A protein surface that mixes oily side chains with charged ones poses an awkward chemical problem: a partner has to cover the hydrocarbon without stranding polar groups away from water. Our target, a PqqD family protein from Halobacteriovorax, offers such a surface, spread over helices and loops. The binder is a nanobody of 114 residues. All structures and binding effects here come from prediction, with no laboratory measurement behind them.

Target sequence: MSTFENIKIKFQEEIVSRKNENGSVILMKMDNSDVFFKVDGIAAEIYKELEKGKPLSEIFTSLTEKFPGKEDQITNDINSLLKKMRDYNLLCA

Starting nanobody: QVQLVETGGGLVQPGGSLRLSCTASGFTVLLSDMTWYRQAPGKQRELVAVIRFGQKDANYTDSVRGRFTISRDNTKNMVYLQMNSLKPEDTAVYYCNVDGSSSWGQGTQVTVSS

Here is the predicted structure of the unmutated complex.
Amino acid sequence: MSTFENIKIKFQEEIVSRKNENGSVILMKMDNSDVFFKVDGIAAEIYKELEKGKPLSEIFTSLTEKFPGKEDQITNDINSLLKKMRDYNLLCA
Amino acid sequence: QVQLVETGGGLVQPGGSLRLSCTASGFTVLLSDMTWYRQAPGKQRELVAVIRFGQKDANYTDSVRGRFTISRDNTKNMVYLQMNSLKPEDTAVYYCNVDGSSSWGQGTQVTVSS
Repeated sequence: MSTFENIKIKFQEEIVSRKNENGSVILMKMDNSDVFFKVDGIAAEIYKELEKGKPLSEIFTSLTEKFPGKEDQITNDINSLLKKMRDYNLLCA
Repeated sequence: QVQLVETGGGLVQPGGSLRLSCTASGFTVLLSDMTWYRQAPGKQRELVAVIRFGQKDANYTDSVRGRFTISRDNTKNMVYLQMNSLKPEDTAVYYCNVDGSSSWGQGTQVTVSS
């Protein structure tokens, strides 16, 4: 019962990510825009699933199974991450 | 240039149905929060329905819940409002909006009258 569409989010090809040992991810855009930010916690897990090309509905289902009782938080974290990436021009139109 | 063009309005009897369309240019509907508003004569513009970036579930004002359905077509870059079981109080000019911006189209008139 997913609140999210069964769509895959495409990234700009200029994105480079570094996965740290503590589970966080640093995102950069290598197009001279100096875009740089860190994601951690559930947002890092969301990013890793997006990077694998999983549709949003499958990411939501997978995370809600892994973290039962946190459906509202997962919904908010997915929305927040997607909008942040959009605002930094990291997503394909 | 962000542009929004609303179509599909008309005159319909109570209980009837209409489908409104919003043609978007200058932005990508898939990556945007899309909202329908309406404005009846002498009243302020009110929210009708919203569908958020990436979500298939939508939110509706109470007076239309169960009767109206917002949807989008990402391949045509369009948003729709399917209106069923129309009532005289649904009479208004309907507008679509992107990300809560101050940019508005001309709207499309919906008139529900016996």

Residues are numbered sequentially along each chain, without an antibody numbering scheme. At the outset, the nanobody's CDR1 loop (including positions 28 to 33) reaches the target's Ile7, Arg86 and Ala93. CDR2 (including 52 to 57) lies along the target's Thr3 to Glu5 and touches the helix carrying Leu82 and Lys83. Every substitution is made in the nanobody, on the best design so far, which we call the parent sequence.

We begin with Ser32→Tyr, Phe53→Leu, Gly54→Leu and Gln55→His. Predicted affinity stands far above that of the starting sequence. Tyr32 rests against the target's Arg86, which serine only grazed. Leu54 keeps glycine's backbone hydrogen bond to target Glu5 and adds a side chain that nestles among Phe4, Leu56 and Leu82. His55 still touches the target's Phe4 and gains a hydrogen bond to its Asn79. Leu53 covers less than phenylalanine did, retaining only target Lys83. Burying more oily surface plausibly helps, though no single substitution can take the credit. This becomes the parent sequence.

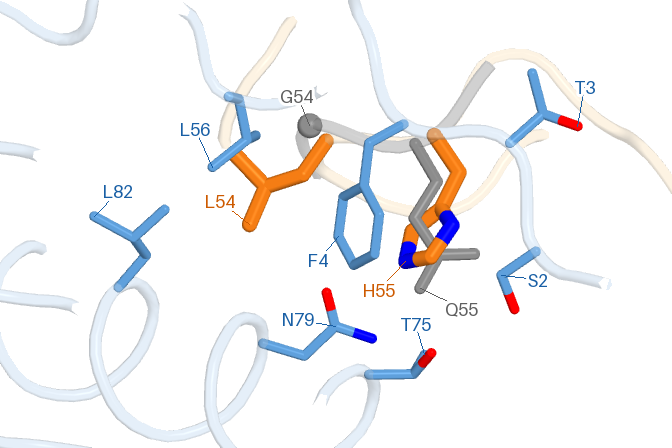
Gly54→Leu and Gln55→His near target Phe4, Leu56, Asn79 and Leu82, with old side chains in gray, new ones in orange and target residues in blue. These views use one predicted model apiece and draw its polar contacts as dashes; the discussion ignores those that don't recur across predictions.

The next design combines Tyr32→Ser, His55→Lys, Lys56→Arg and Asp57→Gly. In silico, affinity declines steeply relative to the parent. No reliable pose emerges, so we can reason only from what was removed: the ring against the target's Arg86, and the histidine bonded to its Asn79.

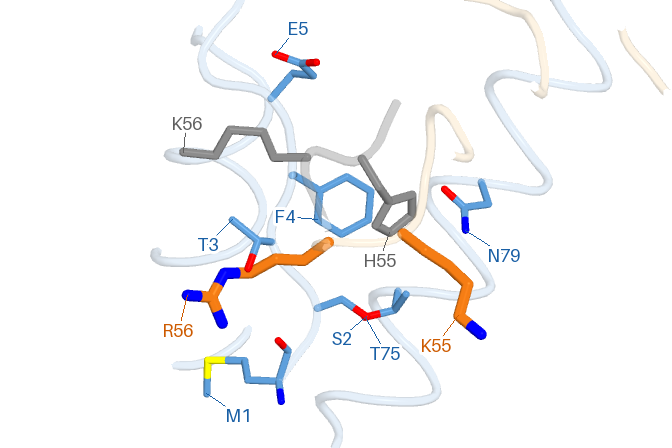
His55→Lys and Lys56→Arg, laid onto the parent's pose, near target Thr3, Phe4, Glu5 and Asn79.

Now take Leu30→Ala, Leu31→Val, Tyr32→Trp and Lys56→His. Together they seem to strongly disfavor complex formation in the model, which cannot place the nanobody with confidence. In the parent, Leu30 lies against the target's Glu5 and Ile7, a reach that alanine probably lacks. Any of the other changes could also contribute.

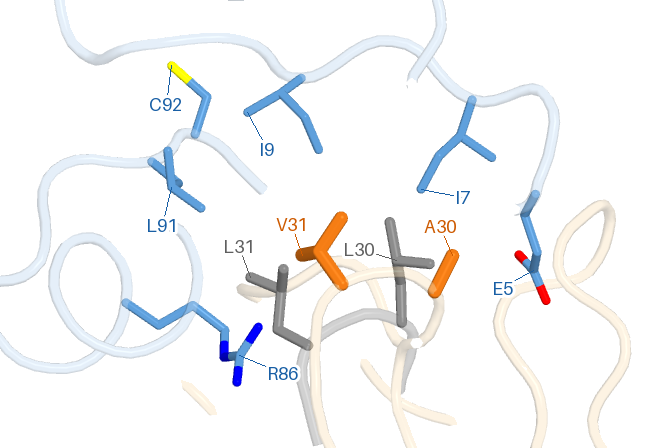
Leu31→Val and Leu30→Ala beside target Glu5, Ile7, Arg86 and Leu91.

Another design pairs Leu31→Val with Asp57→Lys. Its predicted hold on the target is much looser than the parent's, and its pose is uncertain. Valine shortens a side chain that touched target Arg86 and Leu91, while lysine reverses a charge beside target Thr3. This result alone cannot separate the two.

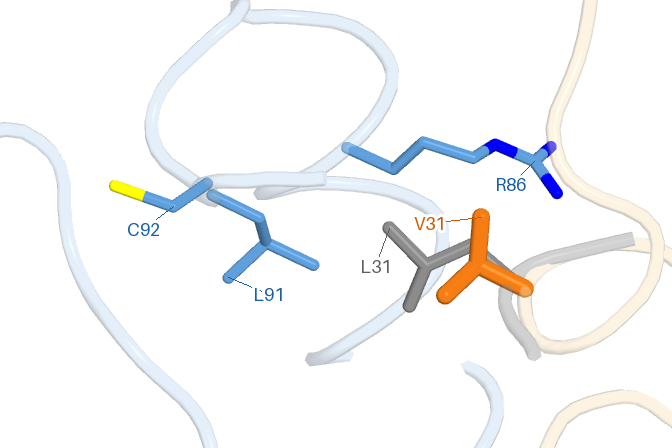
Leu31→Val near target Arg86, Leu91 and Cys92.

With Tyr32→Val, Leu53→Val, Leu54→Val and Asp57→Ser, predicted affinity falls sharply, leaving no dependable pose. Every side chain gets smaller. Valine is oily like leucine, but at position 54 it may be too short to span the target's Phe4, Leu56 and Leu82.

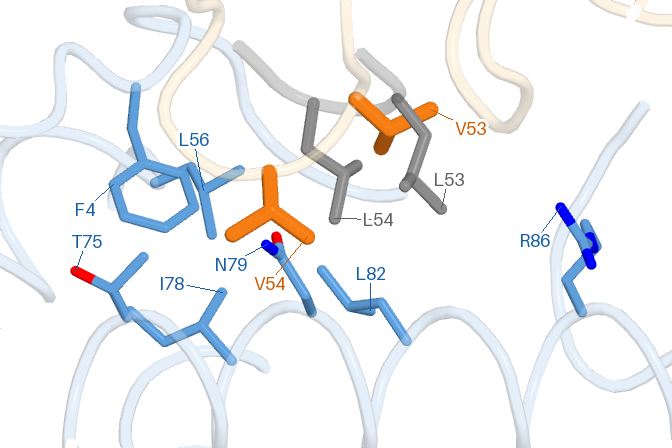
Leu54→Val and Leu53→Val, laid onto the parent's pose, near target Phe4, Leu56, Leu82 and Arg86.

After Tyr32→Gln and Leu54→Trp, computed affinity stands far below the parent's. The complex is too uncertain to read, but a rigid indole may not fit where leucine did, and glutamine offers the target's Arg86 no aromatic face.

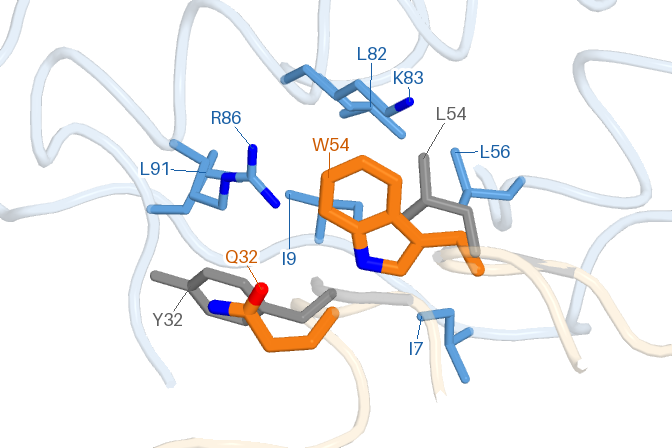
Leu54→Trp and Tyr32→Gln with target Leu56, Leu82, Lys83 and Arg86.

Next come Leu54→His and Lys56→Ser. In silico, affinity drops markedly, and the nanobody finds no settled position. Histidine brings polar nitrogens to a residue that sat in an oily patch. Serine gives up the long chain that lay along the target's Thr3, Phe4 and Glu5.

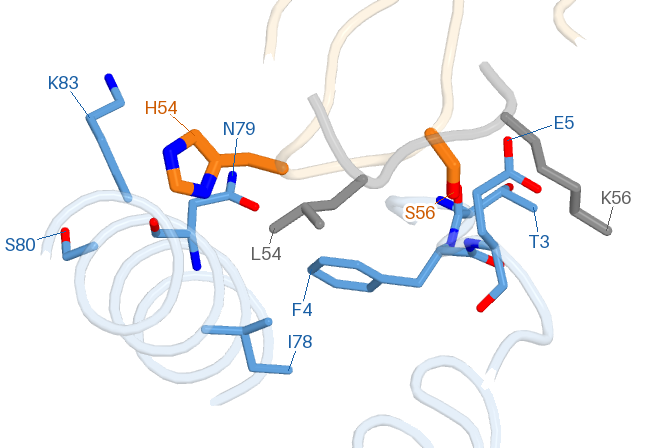
Leu54→His and Lys56→Ser, laid onto the parent's pose, near target Thr3, Phe4, Glu5 and Asn79.

Relative to the parent, Tyr32→Ser with Arg52→Ser is predicted to disfavor complex formation heavily. There is no trustworthy pose to inspect. Since the nanobody's Arg52 only brushed target Asn79, suspicion falls on losing the tyrosine against Arg86, although arginine could also help shape its own loop.

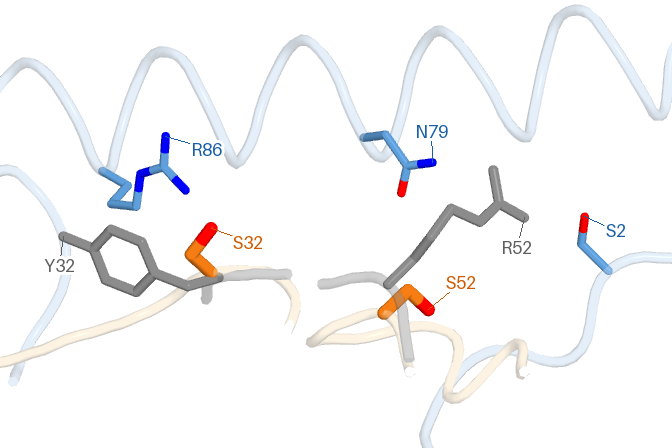
Tyr32→Ser and Arg52→Ser, laid onto the parent's pose, with target Ser2, Asn79 and Arg86.

The design carrying Leu30→Pro and Tyr32→Leu has a far looser modelled hold than the parent, with no clear docking arrangement. Proline constrains the backbone and may disturb CDR1 where it meets target Ile7. Leucine supplies hydrocarbon, but lacks the flat ring that can pair well with an arginine.

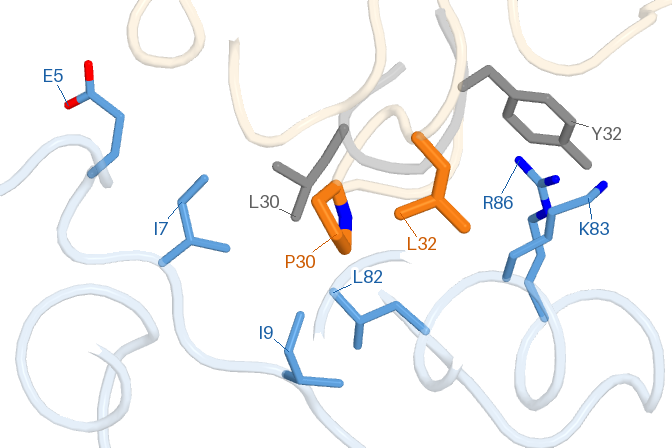
Leu30→Pro and Tyr32→Leu near target Glu5, Ile7 and Arg86.

With Leu30→Phe, Leu31→Trp, Leu54→Thr and His55→Leu, predicted affinity falls. Phe30 keeps leucine's partners, and Trp31 reaches the target's Ile9 while no longer packing against Arg86. Thr54 gains a hydrogen bond to target Asn79 but leaves Phe4. Leu55 touches target Phe4 and Thr75 but cannot make histidine's bond to Asn79. The framework residues Arg72 and Asn74 also lose their salt bridge and hydrogen bond, respectively, to target Glu5. These losses apparently outweigh the gains, which include new contacts from the nanobody's Arg52 and Asp57.

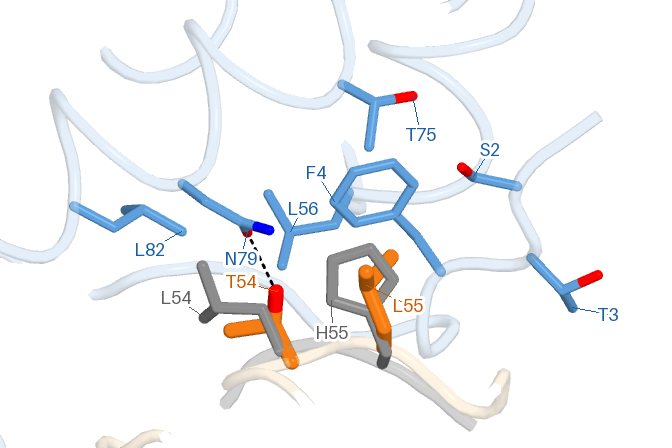
Leu54→Thr and His55→Leu among target Phe4, Leu56, Thr75, Asn79 and Leu82.

Consider Thr28→Val, Tyr32→Phe, Arg52→Trp and Asp57→Leu. Predicted affinity stands far below the parent's, and the pose is unresolved. Phenylalanine preserves the ring that met target Arg86, so either tyrosine's hydroxyl matters or the trouble lies elsewhere, perhaps in making two charged CDR2 residues oily.

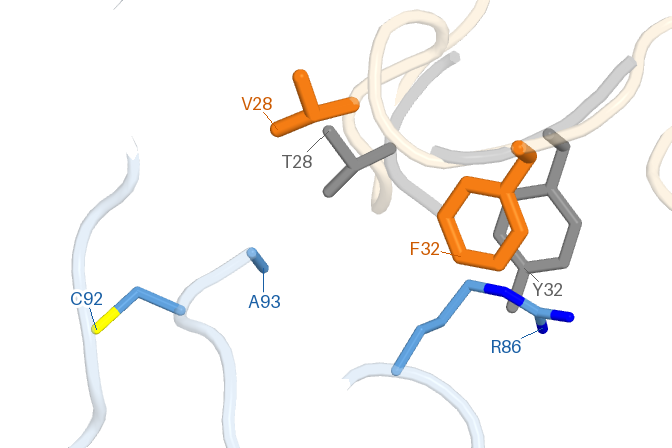
Tyr32→Phe and Thr28→Val near target Arg86, Cys92 and Ala93.

The next design joins Leu31→Val and Lys56→Thr. In silico, affinity improves over the parent. Val31 loses target Leu91 but still touches Arg86 and keeps the backbone hydrogen bond to it. Thr56 preserves the backbone pairing with target Thr3 and adds a side-chain hydrogen bond to that residue's backbone, a job well suited to a short hydroxyl-bearing residue. Nearby, Leu54 now touches target Asn79, and framework Asn74 meets Ile7. Both substitutions are carried forward. Valine is evidently tolerated at 31, which suggests that Asp57→Lys was the liability in their earlier pairing.

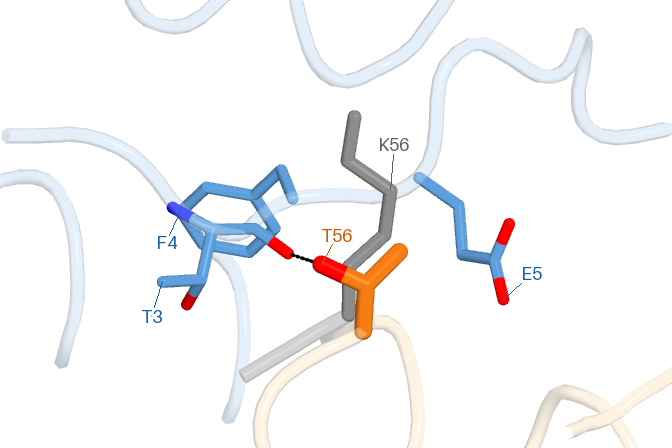
Lys56→Thr beside target Thr3, Phe4 and Glu5.

Relative to this new parent, Leu54→Ile with His55→Leu seems to greatly disfavor the modelled complex, whose geometry becomes uncertain. Isoleucine matches leucine in size but branches closer to the backbone, which may spoil the fit. Leucine at 55 cannot supply the hydrogen bonds that histidine now makes to target Thr3 and Asn79.

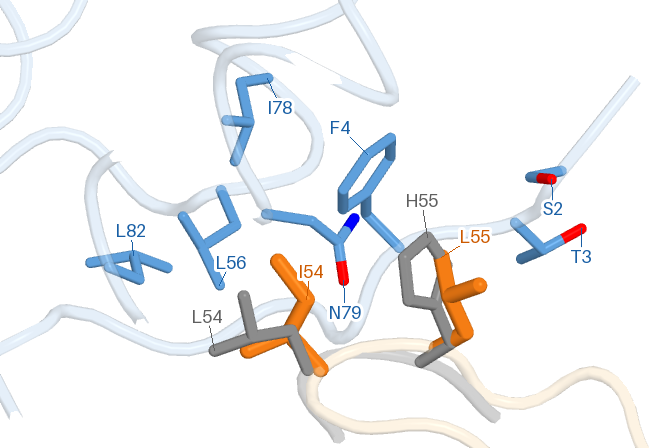
Leu54→Ile and His55→Leu near target Thr3, Phe4, Leu56, Asn79 and Leu82.

With Leu30→Trp and Tyr32→Glu, the predicted hold is much looser than the parent's. One might expect glutamate to pair with the target's Arg86, but no convincing pose appears. Losing the ring, crowding target Ile7 with tryptophan, or both could be responsible.

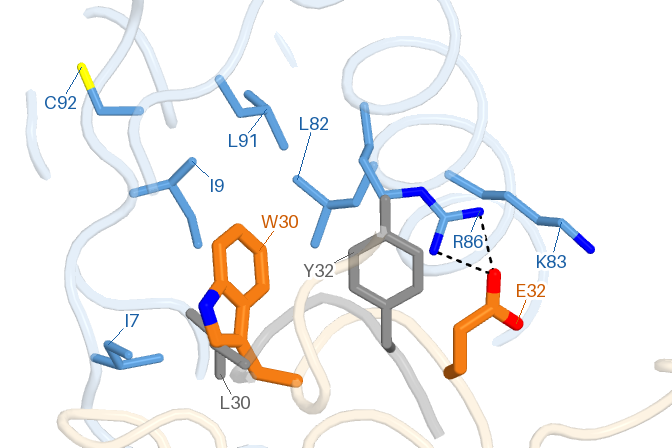
Leu30→Trp and Tyr32→Glu with target Ile7, Ile9, Lys83 and Arg86.

After Tyr32→Ile and Leu54→Val, computed affinity falls a long way, and the nanobody's placement is unreliable. Both new residues remain hydrophobic, hinting that shape and reach matter against the target's Arg86 or its patch around Leu82.

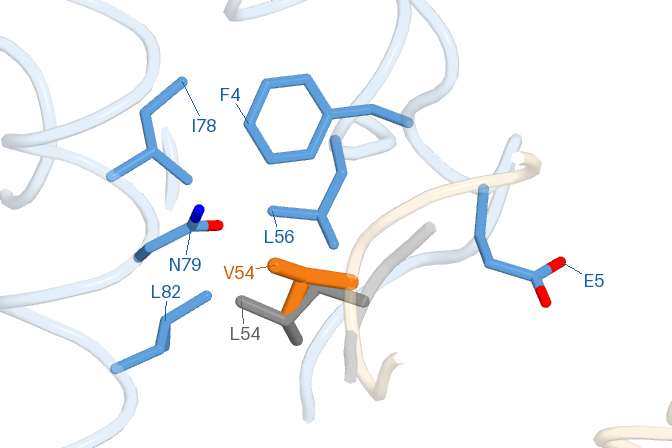
Leu54→Val, laid onto the parent's pose, near target Phe4, Leu56, Asn79 and Leu82.

Now try Thr28→Trp and Val31→Tyr. Predicted affinity stands above the parent's. Trp28 covers the target's Cys92 as well as Ala93, which threonine already touched. Tyr31 keeps both the packing and the backbone bond to target Arg86, extends to Ile9 and Leu91, and donates a hydrogen bond to the backbone of Cys92. Tyrosine seems a good match for a spot where oily side chains adjoin exposed backbone, though the gain belongs to the pair. This becomes the parent sequence.

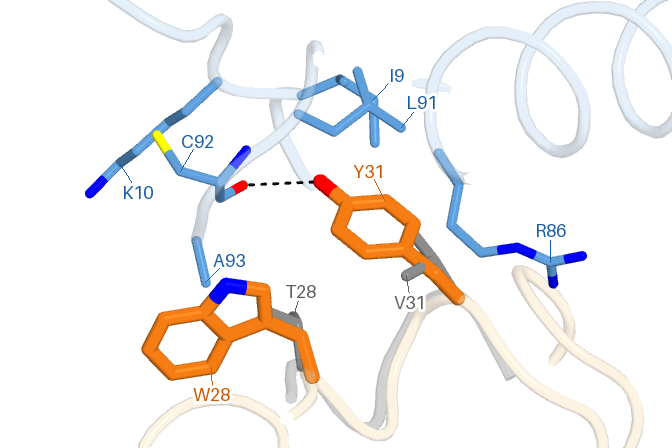
Val31→Tyr and Thr28→Trp near target Ile9, Arg86, Leu91, Cys92 and Ala93.

Another design brings in Leu53→Phe and His55→Pro. In silico, affinity declines severely. Phe53 adds target Leu82 to the contact with Lys83, but Pro55 makes no lasting contact, forfeiting histidine's ties to Thr3, Phe4 and Asn79. Its neighbor Leu54 loses the backbone bond to target Glu5 and the contact with Leu56, and Leu30 slips off Glu5. This pattern suggests that proline distorts CDR2.

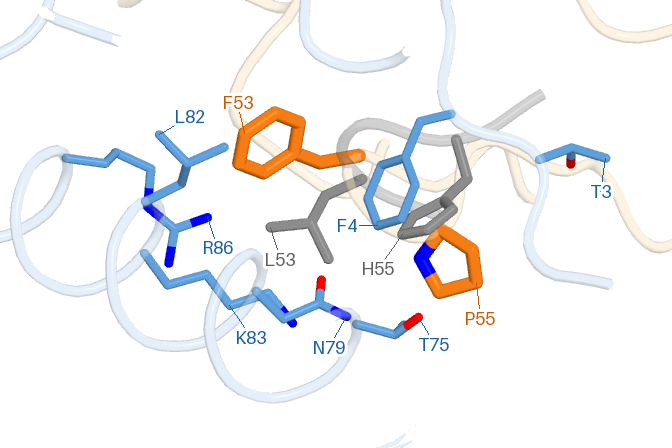
His55→Pro and Leu53→Phe with target Thr3, Phe4, Asn79, Leu82 and Lys83.

Together, Trp28→Lys, Tyr31→Phe, His55→Leu and Thr56→Pro are predicted to strongly disfavor complex formation, and yield no credible pose. The substitutions remove the indole over target Ala93 and the side-chain groups that hydrogen-bonded to Cys92, Asn79 and Thr3. Proline also lacks a backbone NH, which may upset the pairing with Thr3.

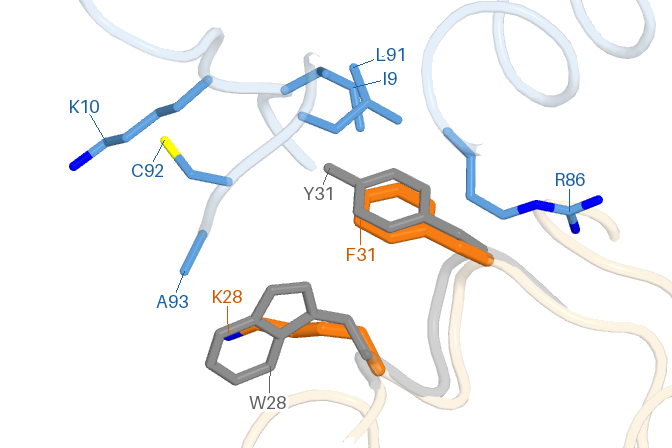
Tyr31→Phe and Trp28→Lys near target Ile9, Leu91, Cys92 and Ala93.

With Leu30→Val, Tyr31→Leu, Tyr32→Met and Leu53→Asn, the modelled hold is far looser than the parent's. Val30 keeps leucine's partners. Leu31 retains target Leu91 and the backbone bond to Arg86, but loses Ile9, the packing against Arg86 and the bond to Cys92. Met32 and Asn53 merely skim target Arg86, position 53 no longer rests on Lys83, and Leu54 comes away from Phe4. The interface appears to thin out in several places at once.

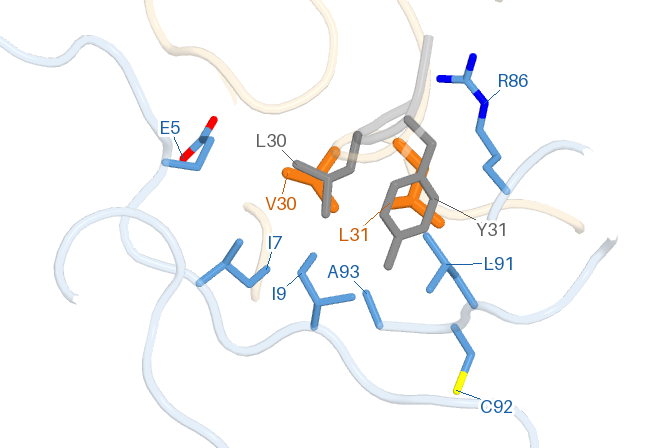
Tyr31→Leu and Leu30→Val near target Glu5, Ile7, Ile9, Arg86 and Leu91.

The best design overall is the one that introduced Trp28 and Tyr31, while inheriting Tyr32, Leu53, Leu54, His55 and Thr56. Its interface is modelled with confidence, and its predicted binding is far stronger than at the start.

Final nanobody: QVQLVETGGGLVQPGGSLRLSCTASGFWVLYYDMTWYRQAPGKQRELVAVIRLLHTDANYTDSVRGRFTISRDNTKNMVYLQMNSLKPEDTAVYYCNVDGSSSWGQGTQVTVSS

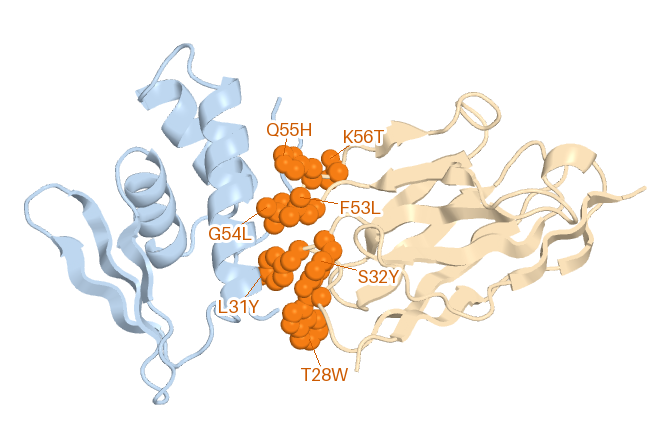
The whole final complex, with the target in pale blue, the nanobody in pale orange and side chains that differ from the start as orange spheres.

So what does this target want? In CDR1, the predictions favor large aromatics: Trp28 over the target's Cys92 and Ala93, Tyr31 reaching Ile9, Leu91 and the Cys92 backbone, and Tyr32 against Arg86. Leu30 covers target Ile7 alongside them. In CDR2, they favor Leu53 against target Lys83 and Leu54 among Phe4, Leu56 and Leu82. The next residues are best polar, with His55 bonding to target Thr3 and Asn79 and Thr56 to the Thr3 backbone. Target Glu5 is held by the backbone of position 54 and by framework Arg72 and Asn74.

The predictions argue against proline in these loops and against replacing Leu30, Tyr32, Leu54, His55 or Asp57, even with similar residues. Those replacements always came with other substitutions, so each warning is an inference. The favored binder fits its oily side chains closely to the target's while keeping hydrogen-bond partners for the backbone beside them.